Scientist: The target is a helix-turn-helix transcriptional regulator from Chitinophaga, possibly just one domain of it: MIYLPNIISKMPTYNRIKAVLALKRVKNDQLAEALGVTPGAVSTWCRNFKQPSIEKLYEIARFLNVEATALLNPVSEVDE

The starting binder is a nanobody, numbered sequentially along its chain: QVQLQESGGGLVQAGGSLRLSCAASGRTVSDFAMGWYRQAPGKERELVATILRDGRIWYADSVRGRFTIARDNAKNTVYLQMNSLNPEDTAVYYCNARELLGGGDGMEQYWGQGTQVTVSS

The predicted pose of the binder on its target:
């Protein structure tokens, strides 16, 4: 198999918030309004430009009705 | 743009119940995500409950199963029913309205003056 890093590899990502929002059919602005944060903050989390605090991650998980760990990528899948 | 006035706070025995009300004027509560925050002495303010425009609700873990947020559009009022109160629920409770700014990434927030809830043991 020829090396295909750009097809398989993702940008370095620690969280899966964007994927879980899509699975739950929750828009960024719904999450923002639910938690009292700006849509920009949610966008930066979804793009992995910034990470929510651990406390905020639990608030997100509660809103989405998932375990907080479901919002994190496994260590083995985080690109360096 | 919206004025919020809380009422219903007071002193209650542990195990008791209170119902907080947040009357809005100037605009309708259905235009906002509405929430309740609380702040105990020496602690940071914490979000307790939210009801979104579409009716979806969020609760903090510390109150889940005991508190219920509800919205009455006809009375332009949001309620927080607080059951099974314990002394750790003692705080000033604030009503909050949130809306996204059109054409931008910002959020506008509006606050009431707060109502004191004291739970005696």
């Amino acid at each position: 198999m020829i090396y295909l890093p750009n097809i398989i590899s993702k940008m370095p990502t620690y969280n899966r918030i964007k994927a879980v929002l899509a699975l739950k059919r929750v828009k960024n602005d719904q999450l923002a309004e639910a938690l009292g944060v700006t849509p920009g903050a949610v966008s930066t989390w979804c793009r992995n430009f910034k990470q929510p605090s651990i406390e905020k991650l639990y608030e997100i998980a509660r809103f989405l009705n998932v375990e907080a760990t479901a919002l994190l990528n496994p260590v083995s899948e985080v690109d360096e | 743009q919206v004025q919020l006035q809380e009422s219903g706070g007071g002193l209650v025995q542990a195990g008791g119940s209170l119902r907080l009300s947040c009357a809005a004027s100037g605009r309708t509560v259905s235009d906002f995500a509405m929430g309740w925050y609380r702040q105990a002495p020496g602690k940071e303010r914490e979000l307790v409950a939210t009801i979104l425009r579409d009716g979806r609700i969020w609760y903090a873990d510390s109150v889940r199963g005991r508190f219920t947020i509800a919205r009455d559009n006809a009375k332009n009022t949001v309620y927080l029913q607080m059951n099974s109160l314990n002394p750790e629920d003692t705080a000033v409770y604030y009503c909050n309205a949130r809306e996204l700014l059109g054409g931008g990434d910002g959020m506008e927030q509006y606050w009431g003056q707060g109502t004191q809830v004291t739970v005696s043991s």

Colleague: All structures and binding outcomes here come from a model's predictions, with nothing measured in an assay.

Scientist: Does Y59→D leave the binder with less affinity than the starting design, our reference?

Colleague: No, it is predicted to hold more, and becomes the reference. In CDR2, Y59 only grazes the target's R62. Aspartate forms a salt bridge with that arginine and hydrogen-bonds to it through its backbone. Pairing opposite charges probably explains the gain.

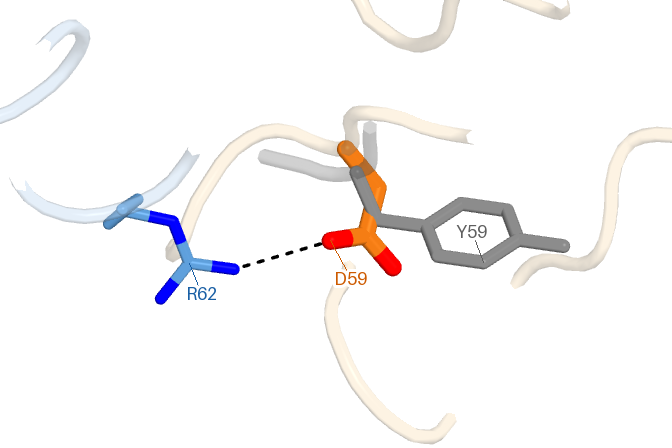
Y59→D beside the target's R62, with the old side chain gray, the new one orange and target residues blue. Each close-up shows one of several predicted models, with close polar atoms joined by dashes; the description keeps to bonds found in a majority of the models.

Scientist: What is your estimate for W58→L, next door?

Colleague: It likely impairs binding severely. W58 lies against the target's L35, E59 and F63 and hydrogen-bonds to the backbone of E59. With leucine, the model finds no reliable binding arrangement. The smaller side chain presumably cannot cover that largely hydrophobic patch, and it lacks tryptophan's ring NH.

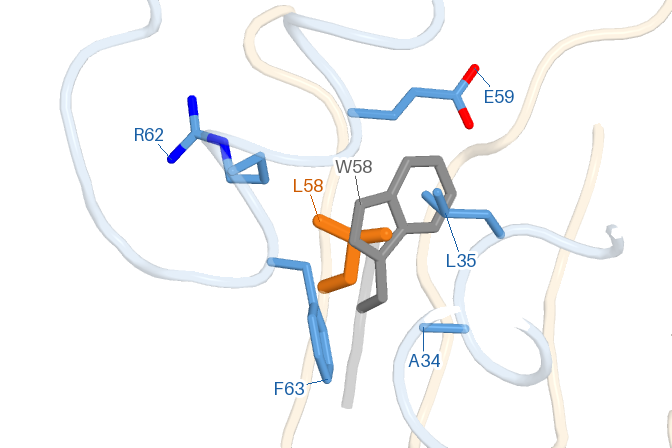
W58→L with the target's A34, L35, E59, R62 and F63.

Scientist: Is T50→Y, also in CDR2, bad news for binding?

Colleague: Yes, very bad in the prediction. T50 rests on the target's A34 and hydrogen-bonds to its backbone. The tyrosine candidate cannot be placed with confidence, perhaps because a ring is too large for such a close approach.

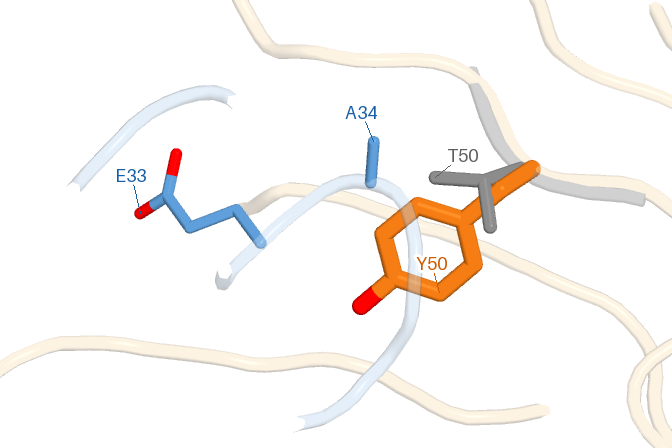
T50→Y laid onto the reference's pose, near the target's E33 and A34.

Scientist: Does D54→N impair binding?

Colleague: Yes, predicted binding falls sharply. D54, in CDR2, just brushes the target's Q30, yet asparagine leaves the whole complex uncertain. The mutation removes a negative charge while preserving shape, but so faint a contact doesn't explain the loss.

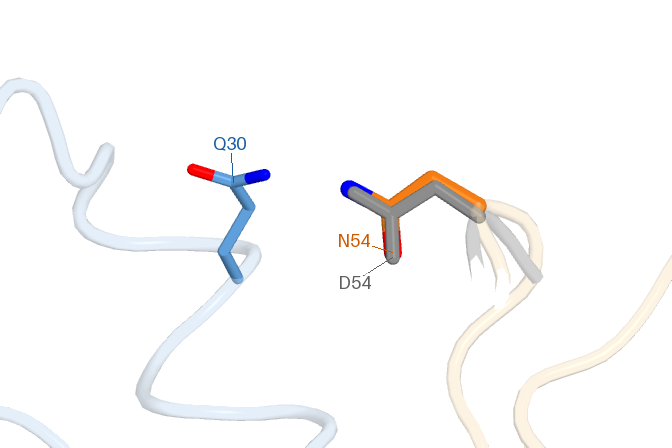
D54→N near the target's Q30.

Scientist: Does L100→F, in CDR3, weaken or strengthen the association?

Colleague: It weakens it greatly in the model. L100 sits against the target's D29, E33 and P39. Phenylalanine keeps those and reaches A32, but the binder's M107 loses touch with the target's V37. The ring may disturb the fit of the surrounding loop.

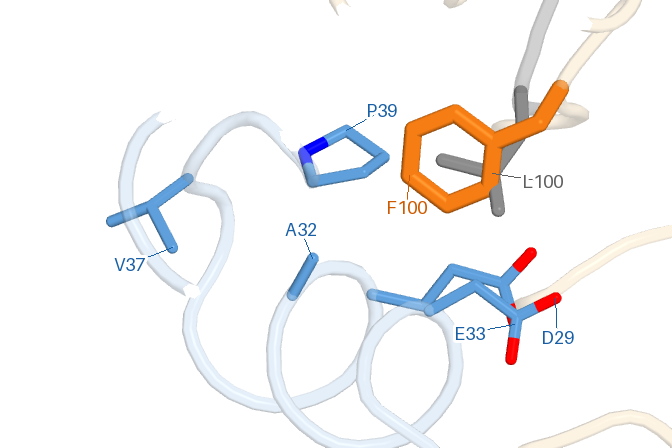
L100→F among the target's D29, A32, E33, V37 and P39.

Scientist: Does the D105→T candidate retain less affinity than the reference?

Colleague: Yes, less is predicted. D105, in CDR3, skims the target's T38, P39 and G40. T105 makes a backbone-to-backbone hydrogen bond with G40, and the binder's R56 gains a bond to the backbone of the target's F63. These added contacts leave the decline unexplained.

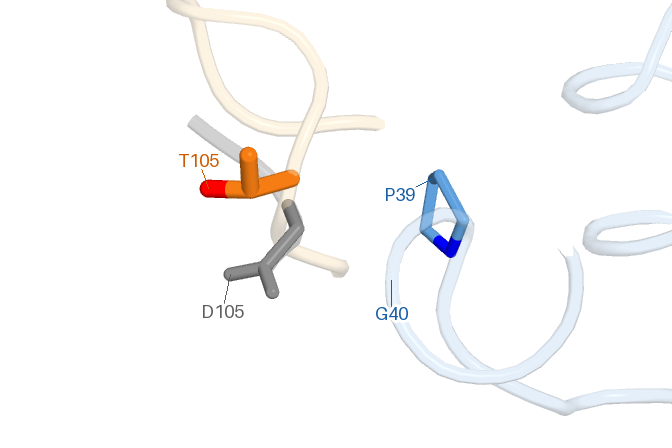
D105→T beside the target's P39 and G40.

Scientist: Would you expect R53→Y to improve, impair or maintain binding?

Colleague: It likely impairs it by a wide margin. R53, in CDR2, forms a salt bridge with the target's E33. Tyrosine has no positive charge to offer, which may be why no convincing complex emerges.

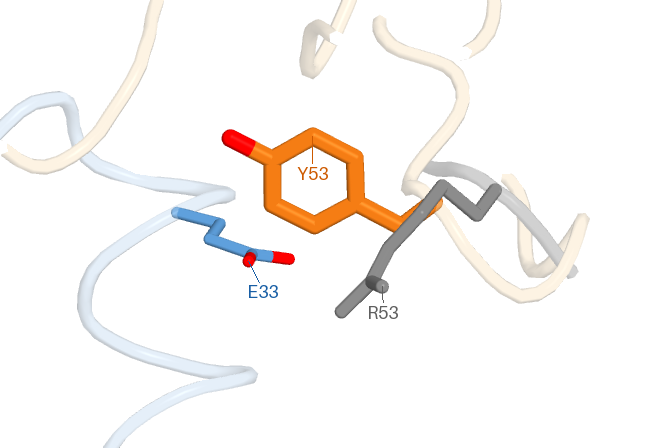
R53→Y near the target's E33.

Scientist: Is T50→S/D59→R bad news?

Colleague: Yes, predicted binding drops. Serine preserves threonine's hydrogen bond and packing with the target's A34. Arginine gives up the salt bridge and backbone bond to the target's R62, leaving a marginal contact between like charges. That seems the likelier cause, though serine's missing methyl could contribute. The reference keeps T50 and D59.

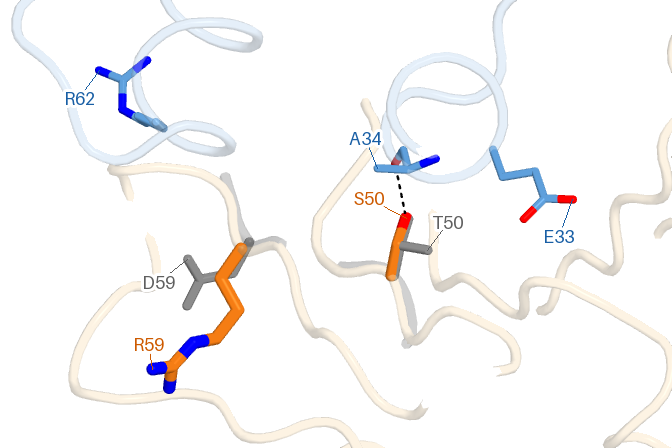
T50→S/D59→R with the target's E33, A34 and R62.

Scientist: Does I57→L/Q109→H impair binding?

Colleague: No, it improves predicted binding, and both mutations enter the reference. Either side chain at 57, in CDR2, hardly reaches the target's F63. In CDR3, Q109 has no lasting contact, whereas histidine settles against the target's G36, where a flat ring could suit the exposed backbone. The binder's R98 also gains a hydrogen bond to the backbone of the target's A34. Since the mutations come together, neither can take the credit alone.

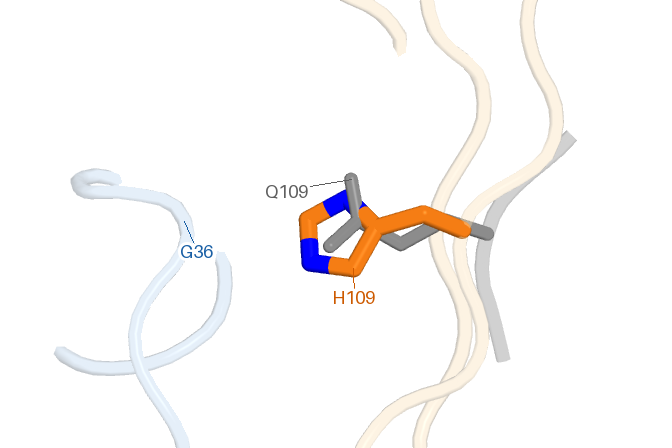
Q109→H beside the target's G36.

Scientist: Which way does G106→E move the association?

Colleague: Toward weaker binding, the model says. G106, in CDR3, lightly touches the target's P39, while glutamate finds no consistent partner. The loop may need glycine's flexibility, although the contacts don't establish that.

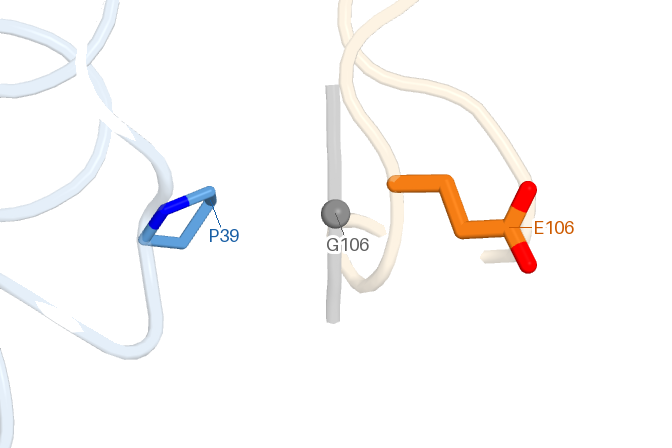
G106→E near the target's P39.

Scientist: Does R56→G/D59→Y hold less affinity than the reference?

Colleague: Yes, far less is predicted. In CDR2, R56 leans on the target's F63, and glycine has no side chain to do so. Restoring Y59 trades the salt bridge and backbone bond to the target's R62 for a glancing contact. We already know the model prefers D59, and losing R56 plausibly adds to the cost.

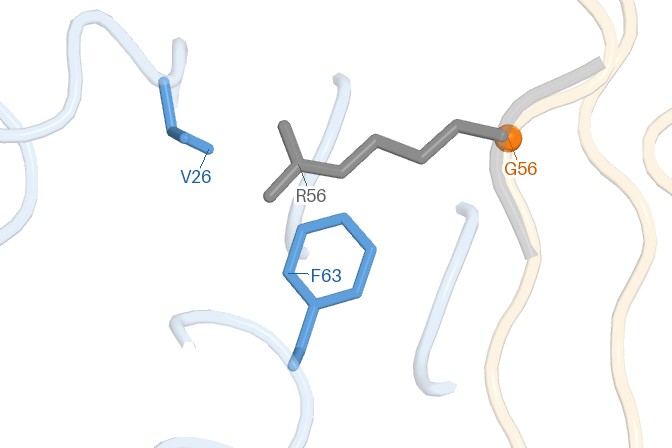
R56→G near the target's V26 and F63.

Scientist: How do you estimate A33→R/T50→L fares?

Colleague: It likely impairs binding heavily. The binder's A33, in CDR1, nestles against the target's E33, and T50 bonds to the target's A34. The candidate has no dependable placement. Arginine might seem a good partner for glutamate, but both mutations add bulk, and leucine also removes a hydroxyl. Either could be responsible.

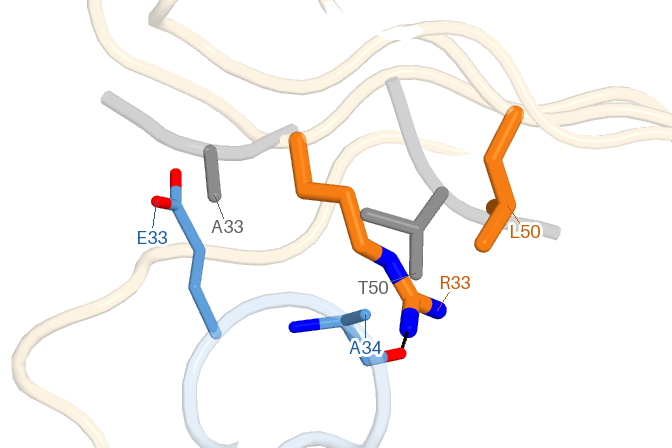
A33→R/T50→L with the target's E33 and A34.

Scientist: Is L100→I bad news?

Colleague: No, the prediction is good news, and this candidate becomes the reference. Isoleucine meets the same target residues as leucine: D29, E33 and P39. Elsewhere, the binder's D54 gains a hydrogen bond to the target's Q30, while R98 loses its bond to the target's A34. Branching nearer the backbone may seat CDR3 better without phenylalanine's bulk, though the contacts give no clear answer.

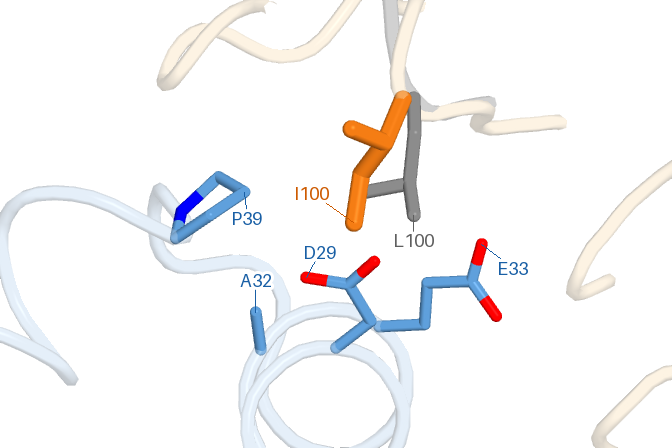
L100→I among the target's D29, A32, E33 and P39.

Scientist: Is binding impaired by T50→I/D105→S?

Colleague: Yes, drastically in the model, which cannot settle on a complex. In this reference, T50 bonds to the backbone of the target's A34, and D105 has its own backbone-to-backbone bond with the target's G40. Isoleucine branches like threonine but lacks the hydroxyl, and serine removes the charge at 105. Both positions have been sensitive before, so the blame could be shared.

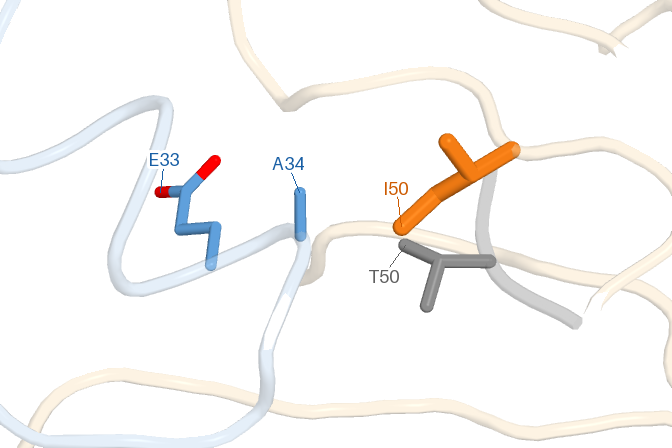
T50→I near the target's E33 and A34.

Scientist: On the current reference, does R53→Y weaken or strengthen the association?

Colleague: It again weakens predicted binding enormously. R53 still pairs with the target's E33, and tyrosine again yields no trustworthy arrangement. The intervening gains apparently cannot make up for that salt bridge.

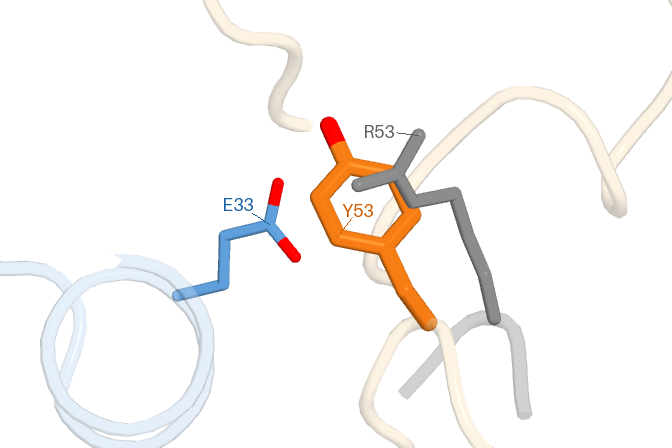
R53→Y laid onto the reference's pose, near the target's E33.

Scientist: Does A33→F/R56→N retain less affinity?

Colleague: Yes, much less is expected. The binder's A33 touches the target's E33, and R56 rests on the target's F63. After the mutations, the binding geometry is unresolved. Phenylalanine may crowd the glutamate, and asparagine may be too short to reach F63, but their effects can't be separated.

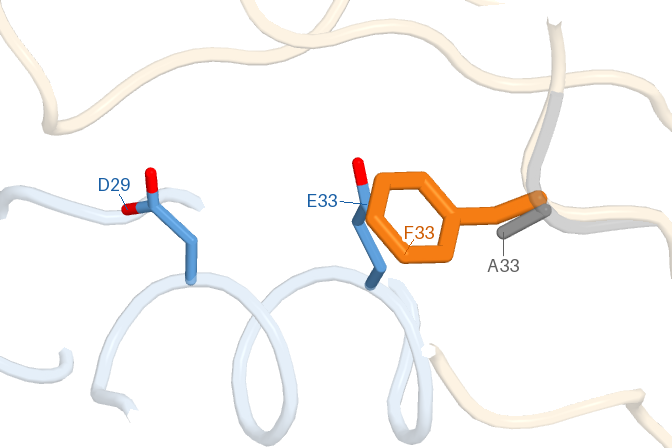
A33→F laid onto the reference's pose, near the target's D29 and E33.

Scientist: Which design comes out best overall?

Colleague: The one carrying I57→L/Y59→D/L100→I/Q109→H. It is predicted to bind far better than the start, with a confidently modelled interface. Its sequence is: QVQLQESGGGLVQAGGSLRLSCAASGRTVSDFAMGWYRQAPGKERELVATILRDGRLWDADSVRGRFTIARDNAKNTVYLQMNSLNPEDTAVYYCNAREILGGGDGMEHYWGQGTQVTVSS

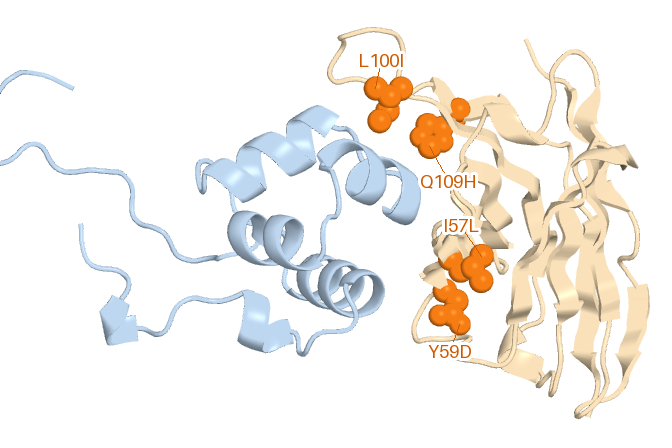
The whole final complex, with the target pale blue, the binder pale orange and side chains that differ from the start as orange spheres.

Scientist: So what does this target want from a binder?

Colleague: The predictions favor a close fit around the target's helical stretch from D29 to L35, the loop after it, and the helix bearing E59, R62 and F63. CDR2 supplies a large aromatic, W58, over L35 and F63, with L52 and the long R56 also against F63. It provides complementary charges too: R53 for the target's E33 and D59 for its R62. A small hydroxyl-bearing residue, T50, suits the backbone of A34, and aspartate is preferred to asparagine at 54, by Q30.

In CDR3, the model favors a compact, branched I100 against the target's D29, E33 and P39, along with D105 and G106. R98 and M107 cover the target's E33 and G36, though neither is varied here. L57 and H109 are supported only as a pair.

The predictions argue against bulk at binder positions 50 and 100, shrinking W58, and removing the charges at 53, 54, 59 or 105. Enlarging A33 or shortening R56 also looks risky, although those mutations appear only in combinations. Extra contacts alone are a poor guide, since candidates can gain them and still lose predicted affinity.